Researcher: Which surface of the penicillinase repressor does this nanobody cover?

The target is: MNDHIALADSEWRLMQIVWEKAPCTFRQICDAACPAYGWTKHAVISYLKRMEAKGAIRAEDAKPVRLYVPLLDRGEAVREETEDVLARVYNGNVLLMMQSAARAKELTDAELDALERLLREGRRRDE

The starting binder is: QVQLQESGGGLVQPGGSLRLSCAASGTNFSRLFLGWYRQAPGKERELVASINPRGISAYAESVEGRFTISRDNVKNTLYLQMNSLKPEDTAMYYCRDFRSQSWGQGTQVTVSS

Backbone model:
């Protein structure tokens, strides 16, 4: 697939806001991001310009304001990032990645149950 | 391909009400970022209201408190309830899908005595 978009860490943070609030103005984005991350308005402007250049978002002229909307699909972005990290950091070793994630964060019982169910369903489909 | 069809426009007296509908097809409606625009004669098309997949809505200052945007994900339909209509609201009203940049054909609203 040739439509992957590689987001920097700051851009990932802003994409979460855009996916949640779009169509949204610069002010709405900054009101969420600036206090949460300690960023200036200039930094947010710079990040949004890079995201536009990458094709992750688009600005729409909507008199009297300018609105941002996501072009990048969240599910696709998460999948592609996960595949990239798996290849680069874990050398394709899914078990190592899962072990590392489990050590980095305690999983709730609900999360463990959901993961067990997903793994069982995957095995049955292959039978 | 998103296809959009507006309806519900008409002639109404000042102070009256209308409800516009926009039927959407060709995509998963529940994931759409949608809005209503309007264009009065000789003016640029302007945003009236917007709504996202989570139901978060916003309004142009000129219509806030009078208009209500809503969506019905079962019927795949976007609505604009317009109350306390003024002659200044006279315009062609368009449905918009922001991500695909699709427009409907428009529906005329005329507010006149």
């Amino acid at each position: 697939m040739n439509d992957h978009i590689a987001l920097a860490d700051s851009e990932w943070r802003l994409m979460q806001i855009v996916w949640e609030k779009a169509p949204c103005t610069f002010r709405q984005i900054c009101d969420a991001a600036c206090p949460a991350y300690g960023w200036t308005k200039h930094a947010v402007i710079s990040y949004l310009k890079r995201m536009e250049a990458k094709g992750a978002i688009r600005a729409e002229d909507a008199k009297p304001v300018r609105l941002y909307v996501p072009l990048l699909d969240r599910g696709e972005a998460v999948r592609e990032e996960t595949e990239d990290v798996l290849a680069r950091v874990y050398n394709g070793n899914v078990l190592l990645m899962m072990q590392s994630a489990a050590r980095a964060k305690e999983l709730t019982d609900a999360e463990l149950d959901a993961l067990e169910r997903l793994l069982r369903e995957g095995r049955r489909r292959d039978e | 391909q998103v296809q959009l069809q507006e309806s519900g426009g008409g002639l109404v007296q000042p102070g009256g009400s209308l409800r516009l509908s926009c039927a959407a097809s060709g995509t998963n409606f529940s994931r759409l970022f949608l809005g209503w625009y309007r264009q009065a004669p000789g003016k640029e098309r302007e945003l009236v209201a917007s709504i996202n997949p989570r139901g978060i809505s916003a309004y142009a200052e000129s219509v806030e408190g009078r208009f209500t945007i809503s969506r019905d994900n079962v019927k795949n339909t976007l609505y604009l309830q317009m109350n306390s209509l003024k002659p200044e609201d006279t315009a062609m009203y368009y449905c918009r899908d922001f991500r695909s940049q699709s427009w409907g054909q428009g529906t005329q609203v005329t507010v006149s005595s």

Modeller: It covers the end of a helix and the adjoining loop, E20 to P23, and strands carrying R58, E60, V69 and P70. The binder's F33 and F98 supply nonpolar packing, while its R31, R54 and R96 pair with target D73, E20 and E60. Numbering is sequential along each chain. All structures and binding effects here are predicted, not measured.

Researcher: Do R31->K and F33->Y, in CDR1, leave binding better or worse?

Modeller: Better, by prediction. K31 keeps the salt bridge to target D73. Y33 still rests on target A22 and P70 and adds a hydrogen bond to the W19 backbone, so its hydroxyl may help. This variant becomes the template, the design that further replacements are made on.

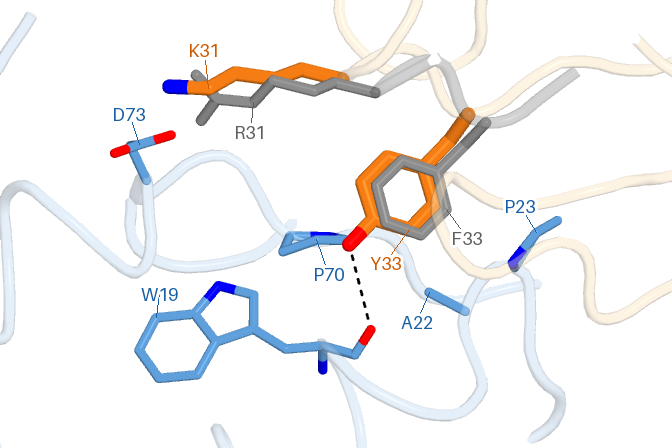
F33->Y and R31->K, old side chains gray and new ones orange, with target W19, A22, P70 and D73 in blue. In every panel, a dashed line is a polar contact in that particular model; the discussion ignores those that don't recur across predictions.

Researcher: What would you expect from I56->V in CDR2 with F98->L in CDR3?

Modeller: Weaker binding, likely. The shorter V56 hardly reaches target E20. L98 holds target P23, V69 and the backbone bond to R58, but loses E60 and L67. Both smaller side chains seem to cover less surface. The template stays.

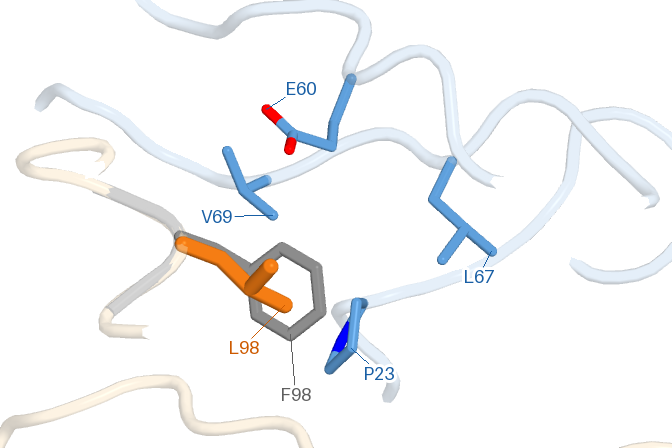
F98->L with target P23, E60, L67 and V69.

Researcher: Do I56->T and A58->N, in CDR2, raise, lower or preserve binding?

Modeller: They raise predicted binding. T56 trades packing against target E20 for a hydrogen bond to its backbone, and N58 bonds to target Q28, where alanine had no lasting contact. Small polar groups appear to suit this edge. Binder E44 also meets target K63, though Y33 loses its bond to target W19. Both replacements join the template.

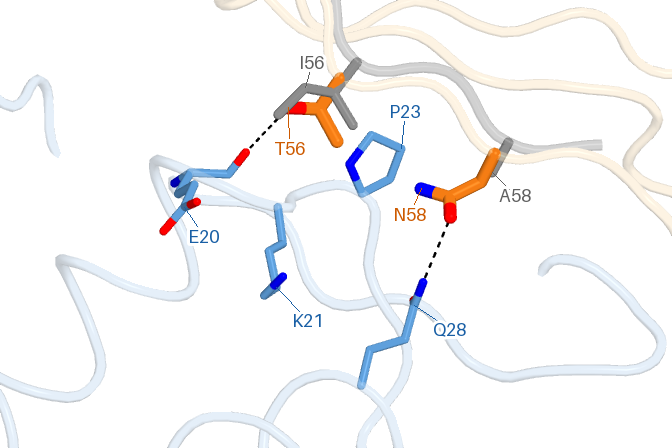
I56->T and A58->N with target E20 and Q28.

Researcher: Is binding better or worse with Y33->D and, in CDR3, R99->W?

Modeller: Far worse, as modelled. D33 leaves target A22 and P70 for P23. W99 lies against target P70, L71 and L72, losing arginine's hydrogen bonds to R58, P70 and L71. A short acid probably fits the nonpolar patch poorly, though its effect is not isolated.

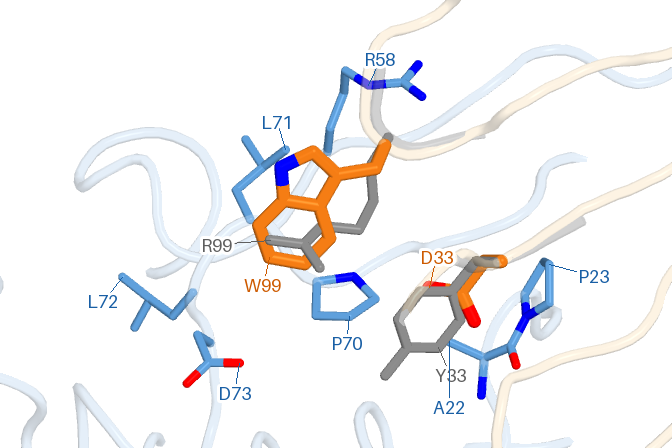
R99->W and Y33->D with target A22, P23, P70 and L71.

Researcher: What if Y33->D and R99->W come with T56->N and N58->P?

Modeller: Expect much weaker binding than the template's. D33 touches only target P70, and W99 again exchanges hydrogen bonds for packing. N56 bonds to the backbone of target K21 instead of E20, while proline has no amide to offer target Q28. Neither evidently offsets the losses.

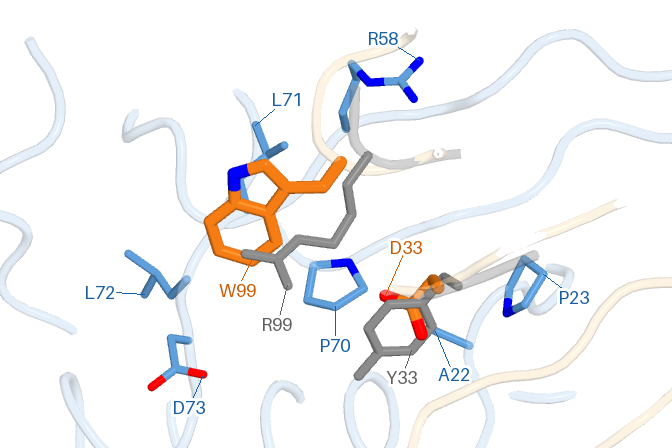
R99->W and Y33->D with target A22, P70, L72 and D73.

Researcher: Which way do S50->G, R54->H and N58->P in CDR2, plus F98->L, move binding?

Modeller: Down, in the prediction. G50 nearly lets go of target P23, and P58 settles there at the cost of the bond to target Q28. L98 again loses target E60 and L67. H54 stays on target E20 and removes a positive charge near R74, apparently too little compensation.

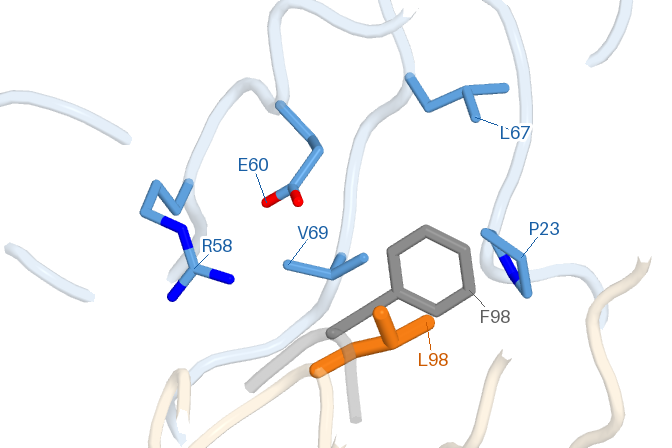
F98->L with target P23, R58, E60, L67 and V69.

Researcher: Better or worse with N52->D in CDR2 and R96->K in CDR3?

Modeller: Predicted binding is far worse, with no reliable placement from which to read new contacts. In the template, N52 bonds to the backbone of target E20 and A22, and R96 pairs with target E60. Aspartate cannot donate hydrogen bonds as asparagine does, and lysine lacks arginine's reach. Either could matter.

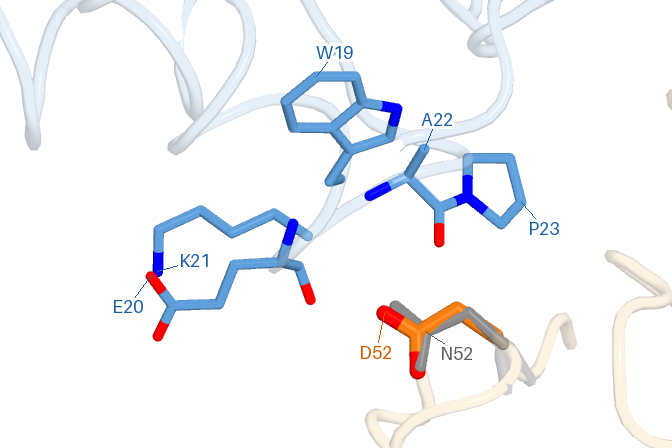
N52->D laid onto the template's pose, with target E20, K21 and A22.

Researcher: What should I expect from K31->H and Y33->L?

Modeller: Probably weaker binding. H31 gives up the salt bridge to target D73, and binder T56 loses its bond to target E20. L33 keeps target A22 and P70 and adds P23, so the cost may lie in the lost polar contacts or the missing flat ring.

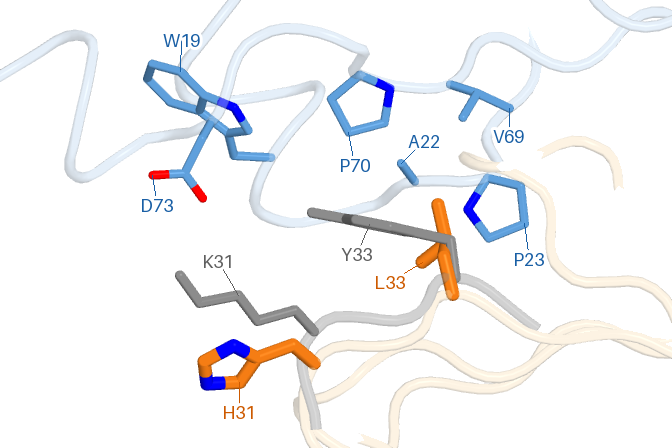
Y33->L and K31->H with target A22, P23, P70 and D73.

Researcher: Do L32->S, R54->Y, S57->I and R99->T, across all three CDRs, raise, lower or preserve binding?

Modeller: They raise it, as computed. R54 held a positive charge near target R74; Y54 instead hydrogen bonds to R74 and lies against it, W19 and E20. Binder Y33 also meets target W19 and regains its backbone bond. That plausibly explains the gain, since S32 and I57 make no persistent contact. T99 loses arginine's contacts and binder K31 its salt bridge, so those look dispensable. All four replacements enter the template.

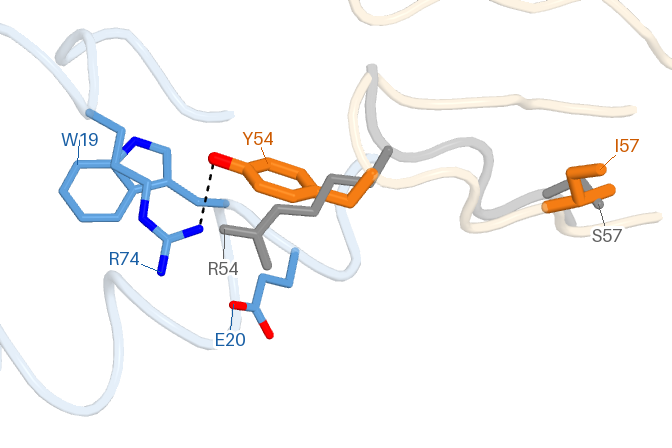
R54->Y and S57->I with target W19, E20 and R74.

Researcher: Do Y33->R and N52->H leave binding better or worse?

Modeller: Far worse by prediction, and the binder's position becomes uncertain. Y33 fitted against target W19, A22 and P70, while N52 bonded to the neighbouring backbone. A long charged chain and a bulkier ring may both disturb that fit.

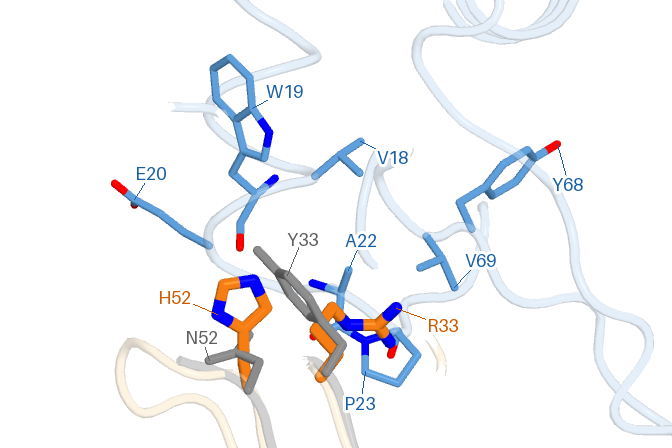
Y33->R and N52->H laid onto the template's pose, with target W19, E20 and A22.

Researcher: What would Y33->E with S50->Q do?

Modeller: Expect much weaker binding, with no dependable structure. Glutamate puts charge where the ring covered target A22 and P70, and glutamine may be too long for serine's place against target P23.

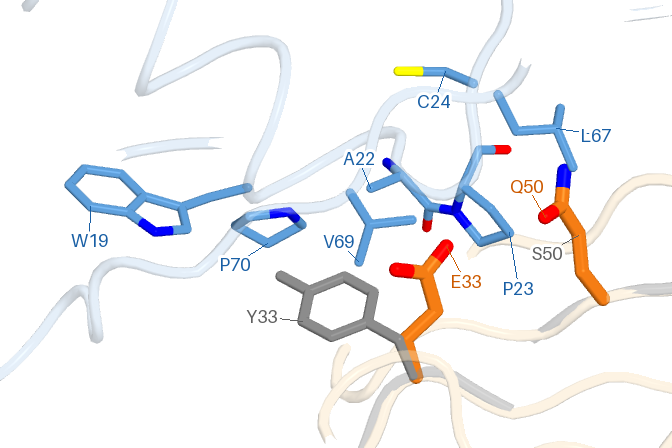
Y33->E and S50->Q laid onto the template's pose, with target A22, P23 and P70.

Researcher: Does binding rise, fall or hold with Y54->D and R96->S?

Modeller: Predicted binding falls steeply, and the new contacts are unresolved. Aspartate removes the ring from target W19 and R74 and could repel E20. Serine cannot replace arginine's salt bridge to target E60.

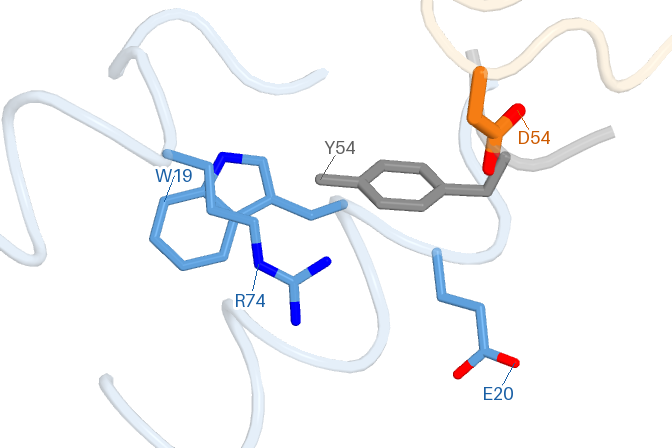
Y54->D with target W19, E20 and R74.

Researcher: And Y33->N with N52->D, better or worse?

Modeller: Far worse, as modelled, without a trustworthy complex. N33 is neutral, which hints that avoiding charge there is not enough without the ring. But D52 could account for the drop by losing the bonds to target E20 and A22.

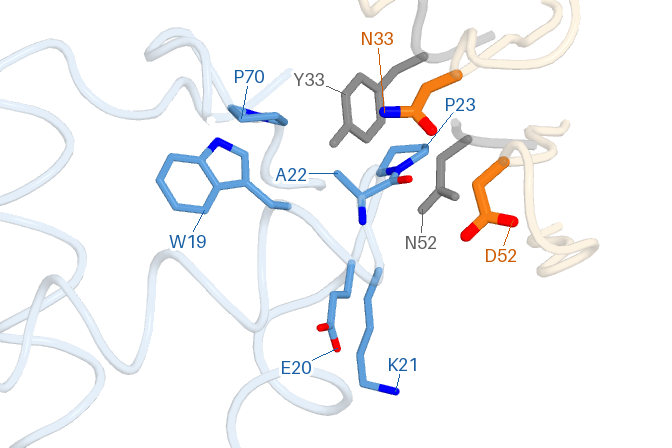
Y33->N and N52->D with target W19, E20, A22 and P70.

Researcher: What do you expect of N52->H, Y54->H, F98->L and Q101->Y?

Modeller: Much weaker binding, likely, and no clear placement emerges. The variant removes the amide that grips the target backbone, shrinks two aromatic side chains, and puts a ring where CDR3's Q101 met target R58. Their shares cannot be separated.

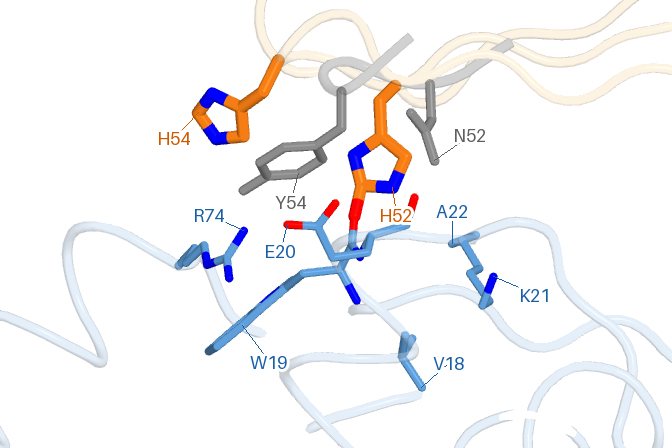
N52->H and Y54->H with target W19, E20, A22 and R74.

Researcher: Do S50->N, Y54->L, T56->K and R96->N raise, lower or preserve binding?

Modeller: They lower predicted binding greatly, leaving the geometry unsettled. L54 has no hydroxyl for target R74, and N96 no charge for target E60. The larger N50 and K56 may also fit poorly at target P23 and E20.

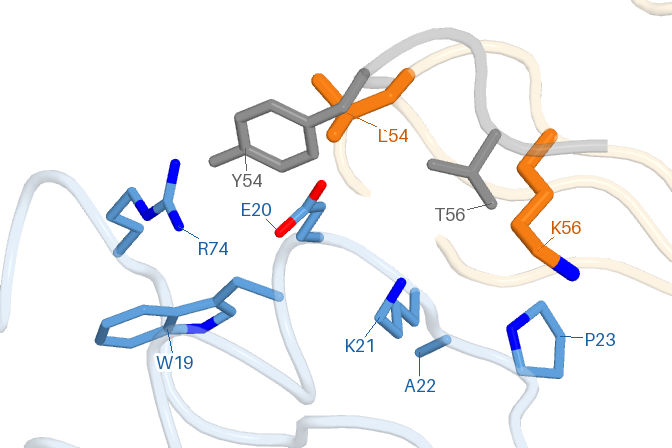
Y54->L and T56->K with target W19, E20 and R74.

Researcher: Is binding better or worse after Y33->N, S50->E, Y54->S and R96->K?

Modeller: Far worse in the prediction, with no convincing bound arrangement. Both rings around target W19 are gone, an acid replaces the serine by target P23, and lysine may pair less well with target E60. The template is unchanged.

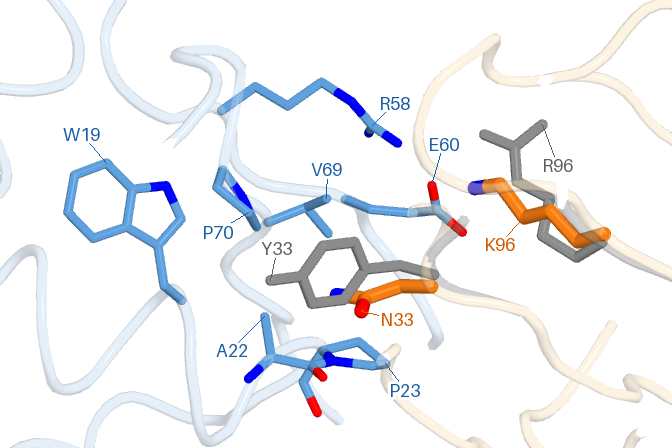
Y33->N and R96->K laid onto the template's pose, with target W19, E60 and P70.

Researcher: Which design comes out best overall?

Modeller: The template carrying R31->K, L32->S, F33->Y, R54->Y, I56->T, S57->I, A58->N and R99->T. It is predicted to bind far better than the start, with a confidently modelled interface.

Its sequence is: QVQLQESGGGLVQPGGSLRLSCAASGTNFSKSYLGWYRQAPGKERELVASINPYGTINYAESVEGRFTISRDNVKNTLYLQMNSLKPEDTAMYYCRDFTSQSWGQGTQVTVSS

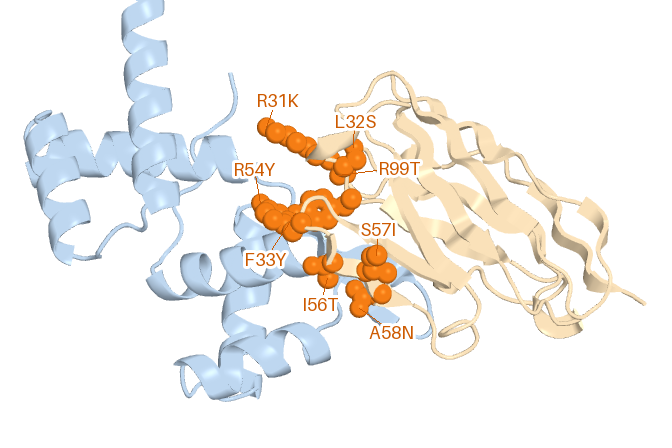
The whole final complex, target pale blue and binder pale orange, with side chains that differ from the start as orange spheres.

Researcher: So what does this target want from a binder?

Modeller: No replacement appears alone, so each preference is an inference. The predictions favor tyrosines at binder positions 33 and 54, combining packing with hydrogen bonds around target W19, P70 and R74. They favor small polar residues in CDR2: S50 against target P23, N52 and T56 on the backbone around target E20, and N58 at target Q28.

Along the strands, they favor keeping binder F98 over target V69 and binder R96 paired with target E60. Framework Y37 and E44 add contacts with target E60 and K63. They disfavor charged or non-aromatic residues at binder position 33, leucine at 98, larger side chains at 50, proline at 58, and giving up N52, Y54 or R96, even for a close chemical relative.